# An antibody Fv against IspD

An isoleucine in a loop of the target sits at the heart of this site, within reach of all three heavy-chain CDRs of the starting antibody. The target is 2-C-methyl-D-erythritol 4-phosphate cytidylyltransferase (IspD) from Wigglesworthia glossinidia brevipalpis.

Target sequence: MINHPEIIVIFPAAGIGKRMGYKYPKQYIKIKNKTILEHSISLFIDKIYVKKILIAINKKDYWFNKLSILKNKKINIVIGGKSRTESVISALKFVSKVDWVLVHDAVRPCLHKNDLNKLLKVINISPFGAILAAPIYDTVKKSYGNFISHTIKRNKLWRALTPQLFNLKILINCLKIITSKGEIITDESSALEKCGYKLNLVHGRSDNIKITYPEDLNFANFFINNIKE

Starting Fv: VH: QVQLVQSGAEVKKPGSSVKVSCKASGGTFSDYAMHWVRQAPGQGLEWIGYIIPIFGYAEYNQKFKDKATITADESTNTAYMELSSLRSEDTAVYYCAREGYEGSEYLFDYWGQGTLVTVSS VL: DIQMTQSPSTLSASVGDRVTITCSASSSISDMHWYQQKPGKAPKLLIYAASSLESGVPARFSGSGSGTEFTLTISSLQPDDFATYYCQQYNSYPYTFGQGTKVEVK

Predicted structure:
């Protein structure tokens, strides 16, 4: 009997520094009567292959309990750590009986369904995983202090996006190795790279933005209208 | 609105096979489970199995494991069910139904119009 | 496999009557629905999660029950309500339906 894949989705959402200048953390800012966090989760809620959604929140998070999405049976809260990596590790302690995990940013509310579907098809062709990524269109400069050092050739360079798809056992092992060596990583795919695993690169849309600056709210508002299909 | 349009009625001889199609429009196809349900004349509903198109994985009621083959073509938004080694007992209306999610529950929110397959000698 | 057994199999009723259909599961379930089917038509979702009305379903329909016993009630039967009704569990594979209850004109 062939069974469909079952997947657990992890949202690291424990960041504190992202809320400067607001009454609450950035992921709780509303667009179209839903928080950025809720928009970022919404694509995963109704998928039969998503077994559980784990949201790693700050121990001093007083806003999540106000969200109606908490009533959804798939939603589970874990307490995250001081870093993105620690938050993902904390969530992984509660992951069992699946072979695959997705890690998605809590502040990427503009993910298109077709991009998620392209990413998930990698399960059929890879034992390791994949990330969504988009080409770099702008010229890239390396700096030295406040001066330009040189231009980096941008062909074959990509912006790493989320979701990122991983084999569960491999991700856990790689994160243990990287943290035991004290290495600093910016995303979970880096851990697999450093352990020698070859991840697939899946071409995603450039409008899958991470809300980082105030002007990104205007872009997100526009892009969310275009994916409400 | 999501619409599921099935292929037309079929008359088949015992021992042959038939392939029923179910084309989805007005919504996404690839990431929802498409189920097949049959109804023999004067009888109730019987679940056959489903596919999730993005994975290509089909699950079957054990009763139909050797009878039905469920596939999907994402490029045409079409699910298929092939019935093999047809017998007179396989005469039925065959429905496709999409499994949606409402109120934290899975349910068949959209149904095809049904395809009558008649097996007679 | 979870067996779903409906009672009665056939029910004769008049417009205005209160109609009650029962569905028994062979083991305890939390996940079941009711469908309505008219001749020559596909089934139509009526009540989900035992008691929640699907959008567009008239308020005269209601559902109740838990565990192994579930009830569909039509408070005042209308001409449009003469149909066959099916309960369905989706608690576990294989999904199974009750054998159906035909509500027909007395």
């Amino acid at each position: 009997m062939i069974n469909h894949p079952e997947i657990i989705v992890i949202f690291p959402a424990a960041g504190i520094g992202k809320r400067m200048g607001y009454k609450y953390p950035k992921q709780y800012i509303k667009i179209k009567n839903k928080t950025i966090l809720e928009h970022s989760i919404s694509l995963f809620i109704d998928k039969i292959y998503v077994k559980k959604i784990l949201i790693a929140i700050n121990k001093k998070d007083y806003w999540f309990n106000k969200l109606s999405i908490l009533k959804n049976k798939k939603i589970n809260i874990v307490i995250g750590g001081k870093s993105r990596t620690e938050s993902v590790i904390s969530a992984l302690k509660f992951v069992s009986k699946v072979d695959w995990v997705l890690v998605h940013d809590a502040v990427r509310p503009c993910l298109h369904k077709n991009d998620l579907n392209k990413l998930l098809k990698v399960i059929n062709i890879s034992p390791f995983g994949a990330i969504l990524a988009a080409p770099i269109y702008d010229t890239v400069k390396k700096s030295y202090g406040n001066f330009i050092s040189h231009t980096i050739k941008r062909n074959k360079l990509w912006r790493a996006l989320t979701p990122q798809l991983f084999n569960l056992k491999i991700l856990i092992n790689c994160l243990k190795i990287i943290t035991s060596k004290g290495e600093i990583i910016t995303d979970e795919s880096s851990a697999l790279e450093k352990c020698g695993y070859k991840l697939n690169l899946v071409h995603g849309r450039s409008d899958n933005i991470k809300i980082t600056y105030p002007e990104d709210l205007n872009f997100a508002n526009f892009f969310i209208n275009n994916i409400k299909e | 609105q999501v619409q599921l349009v099935q292929s037309g009625a079929e008359v088949k001889k015992p021992g042959s096979s038939v392939k029923v199609s179910c084309k989805a429009s007005g919504g996404t196809f690839s990431d929802y489970a498409m189920h097949w349900v049959r109804q023999a004349p004067g009888q109730g509903l019987e679940w056959i199995g489903y596919i999730i198109p993005i994975f290509g994985y089909a699950e079957y009621n054990q009763k139909f494991k050797d009878k039905a083959t469920i596939t999907a073509d994402e490029s045409t938004n079409t699910a298929y069910m092939e019935l093999s080694s047809l017998r007179s007992e396989d005469t039925a209306v065959y429905y496709c139904a999409r499994e949606g999610y409402e109120g934290s529950e899975y349910l068949f929110d959209y149904w095809g119009q049904g395809t009558l397959v008649t097996v007679s000698s | 496999d979870i067996q779903m057994t409906q009672s009665p199999s056939t029910l004769s009723a008049s417009v205005g009557d209160r109609v009650t259909i029962t569905c028994s599961a062979s083991s305890s379930i939390s996940d079941m629905h009711w469908y309505q089917q008219k001749p020559g038509k596909a089934p139509k979702l009526l009540i989900y999660a035992a008691s929640s009305l699907e959008s567009g379903v008239p308020a005269r329909f209601s559902g109740s029950g838990s565990g192994t016993e579930f009830t569909l009630t039509i408070s005042s039967l209308q001409p449009d309500d003469f149909a066959t009704y099916y309960c369905q569990q989706y608690n576990s594979y294989p999904y199974t339906f009750g054998q159906g209850t035909k509500v027909e004109v007395k």

That isoleucine is target Ile48. Residues are numbered sequentially along each chain, not by an antibody scheme. The structures and the effect of every mutation are inferred from computer predictions rather than measured.

## CDR-H2 and the patch around target Tyr49

What happens when heavy-chain I52Y/I54W/F55Y puts larger aromatics into CDR-H2?

Predicted affinity is far lower, and the starting design remains the running best. Originally, heavy-chain Ile52 touches target His4 and Ile48, Ile54 lies against target Tyr49, Asn117, Leu120 and Lys121, and Phe55 meets target Pro5, Tyr49 and Leu120. The mutant cannot be placed reliably. The added bulk may overcrowd a close fit, though no single mutation can be blamed.

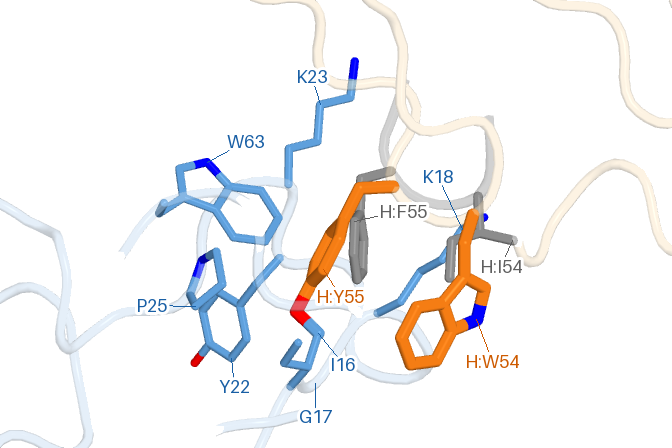
Heavy-chain I54W/F55Y, with the old binder overlaid on the new pose, shows old side chains in gray, new ones in orange and target residues, including Ile16, Tyr22 and Trp63, in blue. Only one of the repeated predictions is pictured each time, with dashes for its possible hydrogen bonds; the discussion ignores those that don't recur across predictions.

How does heavy-chain I54L/Y57I/E102T, spanning CDR-H2 and CDR-H3, fare?

The predicted effect is positive, making this the running best. Heavy-chain Leu54 keeps the isoleucine's partners, while Ile57 retains target Asn3 and His4 but gives up Pro5. Nearby, heavy-chain Ile52 gains target Tyr49 and Phe55 loses target Leu120. Heavy-chain position 102 makes no lasting contact either way, so the source of the gain is unclear.

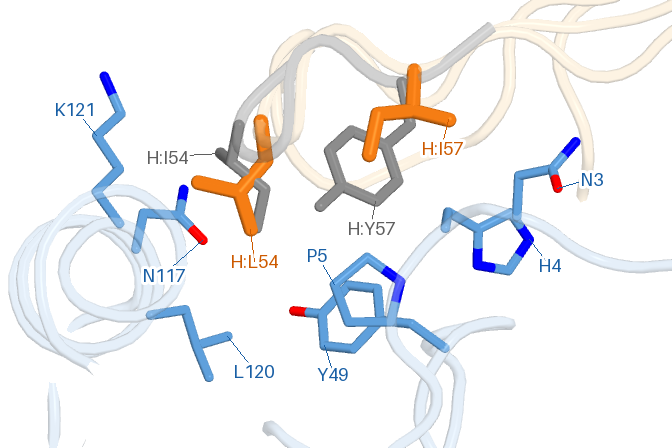
Heavy-chain I54L/Y57I appears with target Asn3, His4, Pro5, Tyr49, Asn117, Leu120 and Lys121.

## Around target Lys47 and Ile48

What follows from heavy-chain E99R in CDR-H3 with light-chain Y90H in CDR-L3?

The pair is predicted to diminish binding and is dropped. Heavy-chain Arg99 touches target Ile48 as the glutamate does, but light-chain His90 lacks the tyrosine's faint contact with it, and heavy-chain Ile52 loses target Tyr49. A long, positive side chain may be awkward beside this hydrophobic residue, although the round does not isolate it.

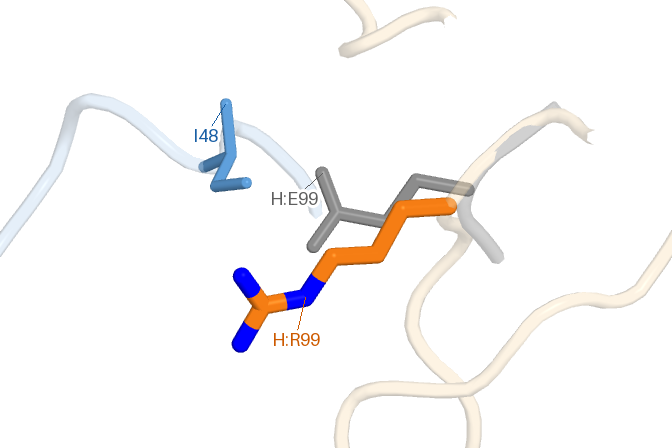
Heavy-chain E99R is drawn beside target Ile48.

What does heavy-chain D31S/A33Q do in CDR-H1?

It is predicted to be severely damaging, so the running best stands. Heavy-chain Asp31 forms a salt bridge with target Lys47, and Ala33 grazes target Ile48; the mutant has no dependable placement. Serine cannot supply the charge, and glutamine may not fit where alanine sits. Either could be responsible.

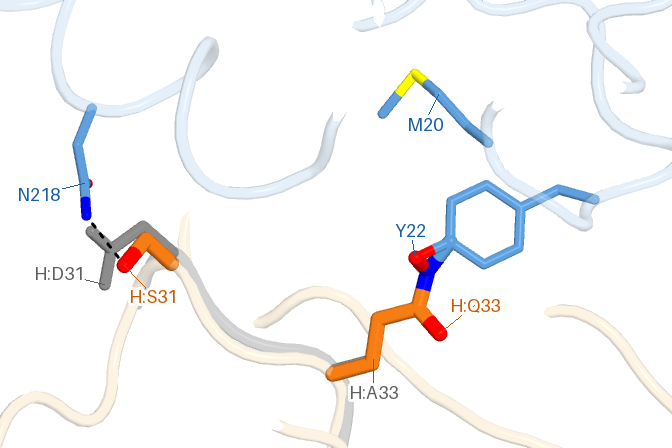
Heavy-chain D31S/A33Q is shown with target Met20, Tyr22 and Asn218, the old binder overlaid on the new pose.

How does the design respond to heavy-chain Y101N in CDR-H3 plus light-chain Y95K in CDR-L3?

Predicted affinity is lower, and neither is kept. Heavy-chain Tyr101 spreads across target Ile45, Asp46, Asn72 and Lys74 and hydrogen-bonds to Asn72, whereas asparagine reaches only Asp46. Light-chain Lys95 loses the tyrosine's slight touch on target Ile48.

Heavy-chain Glu99 and Tyr106 also leave target Ile48, and the salt bridge from heavy-chain Glu105 to target Lys73 breaks. New links from heavy-chain Asp31 to target Lys113 and heavy-chain Tyr106 to target Asp46 apparently fail to compensate. The lost rings may help seat CDR-H3.

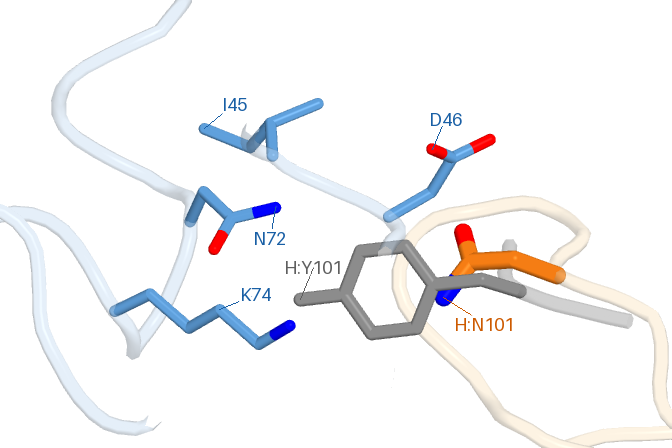
Heavy-chain Y101N appears among target Ile45, Asp46, Asn72 and Lys74.

What comes of heavy-chain L54I/E99Q?

This round is predicted to boost binding and becomes the running best. Heavy-chain Ile54 keeps the same partners, Phe55 regains target Leu120, and Gln99 still rests against target Ile48. A neutral amide plausibly suits that hydrophobic neighbour better than glutamate or arginine, but the two mutations are not tested separately.

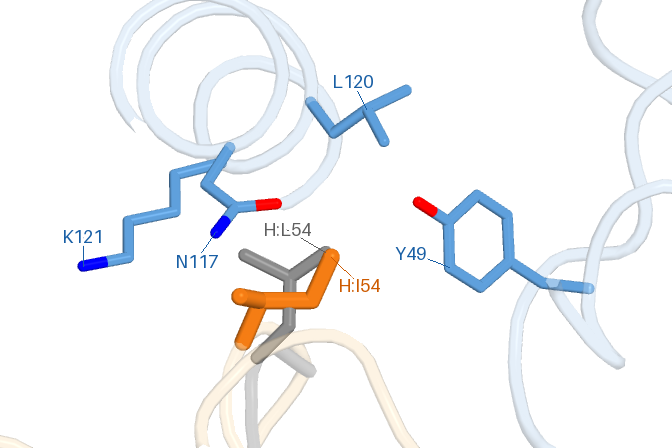
Heavy-chain L54I is drawn with target Tyr49, Asn117, Leu120 and Lys121.

## The helical patch and the flanking loops

What is the effect of heavy-chain T28D/I54D/I57Y, across CDR-H1 and CDR-H2?

The predicted effect is strongly negative, and the set is discarded. In the running best, heavy-chain Thr28 hydrogen-bonds to target Lys113, Ile54 covers the patch around target Tyr49 and Leu120, and Ile57 meets target Asn3 and His4. The mutant's position is uncertain. Since the starting design accommodates heavy-chain Tyr57, suspicion falls on the aspartates, especially Asp54, which would press a charge against nonpolar surface.

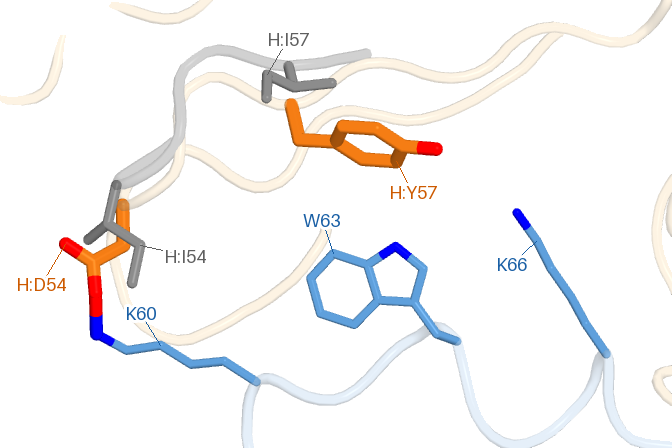
Heavy-chain I54D/I57Y is shown with target Lys60, Trp63 and Lys66, the old binder overlaid on the new pose.

Where does heavy-chain G100S in CDR-H3, paired with light-chain Y90H, lead?

It is predicted to be damaging and is not carried forward. Neither position holds a consistent target contact before or after. Heavy-chain Tyr32 gains target Lys47, and heavy-chain Ala33 and Tyr50 gain target Ile48. However, heavy-chain Ile54 loses target Tyr49, and Ser104 loses its hydrogen bond to the backbone of target Lys73. Glycine may permit a loop shape that serine disfavors.

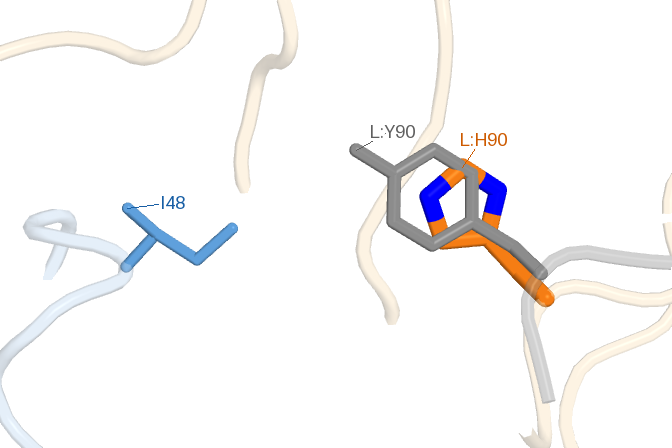
Light-chain Y90H is drawn with target Ile48.

What about heavy-chain I54L/S104D?

The pair is predicted to be tolerated, with no clear gain, so the running best is unchanged. Heavy-chain Leu54 occupies the same patch as isoleucine. In CDR-H3, Asp104 trades serine's contacts with target Lys73 for a hydrogen bond to target Asn72, while Tyr101 slips off target Lys74. These exchanges may roughly cancel.

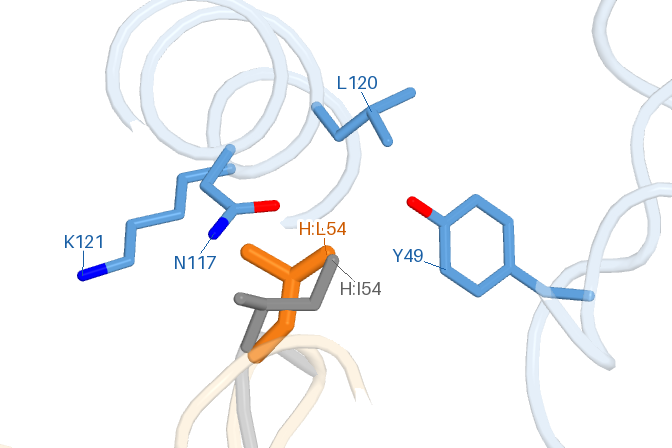
Heavy-chain I54L appears beside target Tyr49, Asn117, Leu120 and Lys121.

What does heavy-chain G27Y, in CDR-H1, do on its own?

It is predicted to diminish binding sharply, and glycine stays. Neither residue engages the target consistently. Heavy-chain Asp31 even gains a hydrogen bond to target Asn117, and heavy-chain Phe55 reaches target Ile123, so the contacts do not explain the loss. The loop may need glycine's small size or backbone freedom.

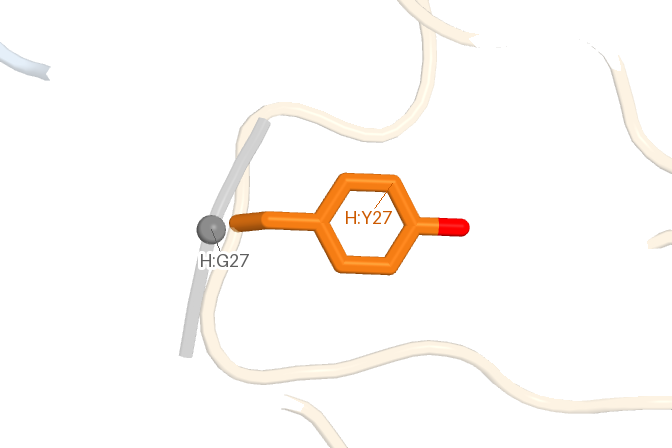
Heavy-chain G27Y is shown with no target residue near enough to draw.

## CDR-H3 and its neighbours

How does heavy-chain I54L/S104T with light-chain Y90H compare?

Predicted affinity is about the same, and the running best holds. Heavy-chain Leu54 preserves its position's contacts, and Thr104 still touches target Lys73 but without serine's hydrogen bond to its backbone. Light-chain position 90 remains disengaged. Heavy-chain Ala33 and Tyr50 gain target Ile48, perhaps offsetting the lost bond.

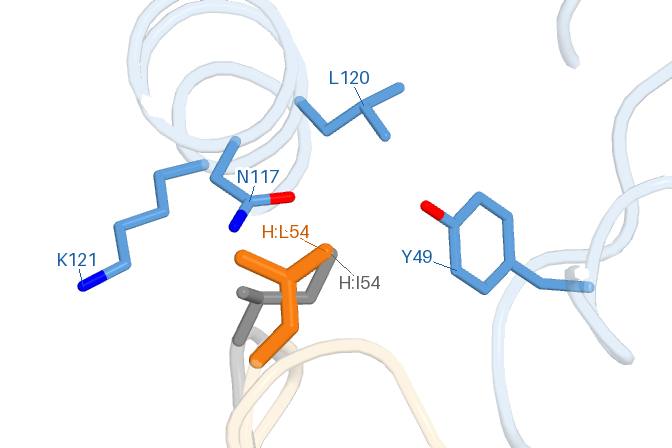
Target Tyr49, Asn117, Leu120 and Lys121 surround heavy-chain I54L.

And heavy-chain I54L/T102R with light-chain Y90H?

This combination is predicted to be advantageous and becomes the running best. Heavy-chain Leu54 keeps the same partners and Tyr50 gains target Ile48, while neither heavy-chain position 102 nor light-chain position 90 makes a persistent contact before or after. The previous round shares two of these mutations, which points to heavy-chain Arg102, the retention of Ser104, or both. No direct contact explains a benefit from arginine.

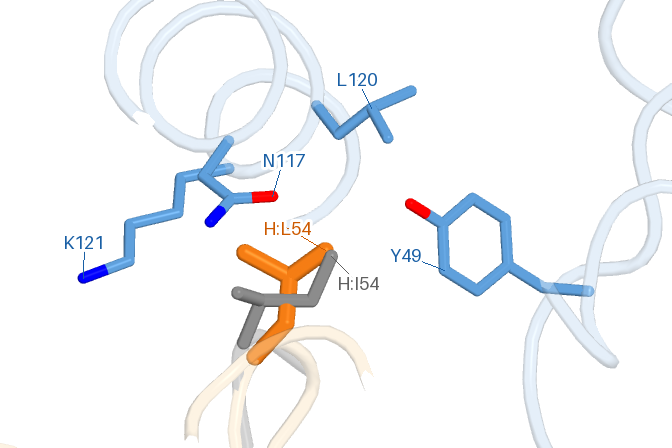
Heavy-chain I54L is shown against target Tyr49, Asn117, Leu120 and Lys121.

What results from heavy-chain R102T/L107A with light-chain H90Y?

Predicted affinity is much lower, and none is retained. These positions lack stable target contacts in either form, yet heavy-chain Tyr50 and Gln99 lose target Ile48, and heavy-chain Tyr101 loses target Lys74. Two mutations merely restore residues of the previous running best, making heavy-chain L107A the likeliest cause. Leucine may brace CDR-H3 from within the antibody.

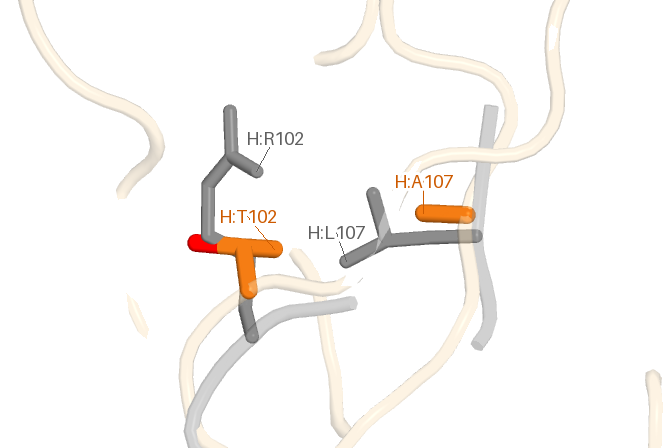
Heavy-chain R102T/L107A is shown with no target residue within drawing range.

How does heavy-chain T28P/R102T turn out?

The predicted effect is slightly negative, leaving the running best in place. Heavy-chain Pro28 touches target Lys113 as threonine does, and position 102 still has no regular partner. The contacts offer no explanation; a stiffer CDR-H1 or the missing arginine could contribute.

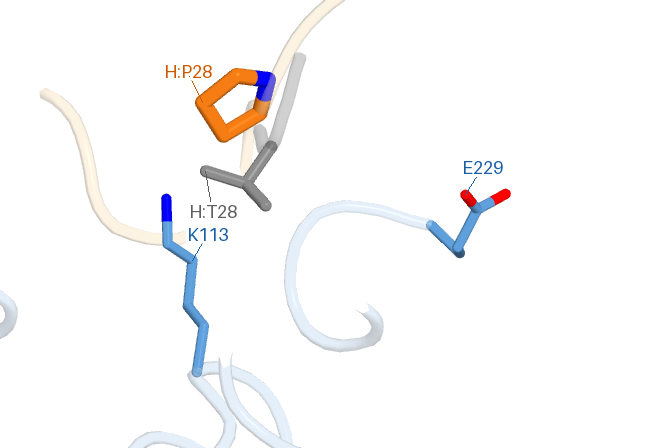
Heavy-chain T28P appears with target Lys113 and Glu229.

## The whole interface

The best design overall carries heavy-chain I54L/Y57I/E99Q/E102R and light-chain Y90H, and its predicted affinity is far higher than the starting design's, with a confidently modelled interface.

Final Fv: VH: QVQLVQSGAEVKKPGSSVKVSCKASGGTFSDYAMHWVRQAPGQGLEWIGYIIPLFGIAEYNQKFKDKATITADESTNTAYMELSSLRSEDTAVYYCARQGYRGSEYLFDYWGQGTLVTVSS VL: DIQMTQSPSTLSASVGDRVTITCSASSSISDMHWYQQKPGKAPKLLIYAASSLESGVPARFSGSGSGTEFTLTISSLQPDDFATYYCQQHNSYPYTFGQGTKVEVK

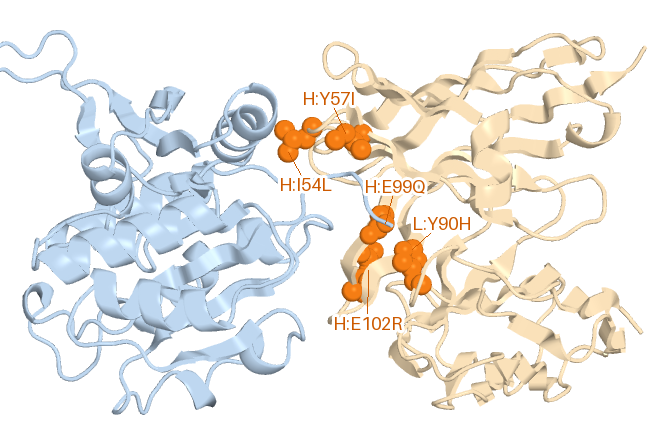
The final complex shows the target in pale blue, the binder in pale orange and side chains that differ from the start as orange spheres.

The predictions favor an interface carried by the heavy chain. In CDR-H2, they favor hydrophobic side chains: Ile52, leucine or isoleucine at 54, and Phe55 over the patch around target Tyr49 and Leu120, with Ile57 beside target Asn3 and His4. Heavy-chain Tyr50 and Glu59 hydrogen-bond to that N-terminal segment. Target Ile48 is best surrounded by uncharged residues, here heavy-chain Tyr50, Ile52, Gln99 and Tyr106, with the broad ring of Tyr101 covering the adjacent surface.

The favored designs also pair heavy-chain Asp31, Glu74 and Glu105 with target Lys47, Lys121 and Lys73, respectively. Away from direct contact, they retain heavy-chain Gly27, Gly100 and Leu107, and tentatively prefer Arg102.

The predictions disfavor tyrosine at heavy-chain position 27. With less certainty, because the mutations come in groups, they also argue against extra aromatic bulk in CDR-H2, a charge at heavy-chain 54 or 99, a larger residue at 33, and losing the acid at 31 or the ring at 101.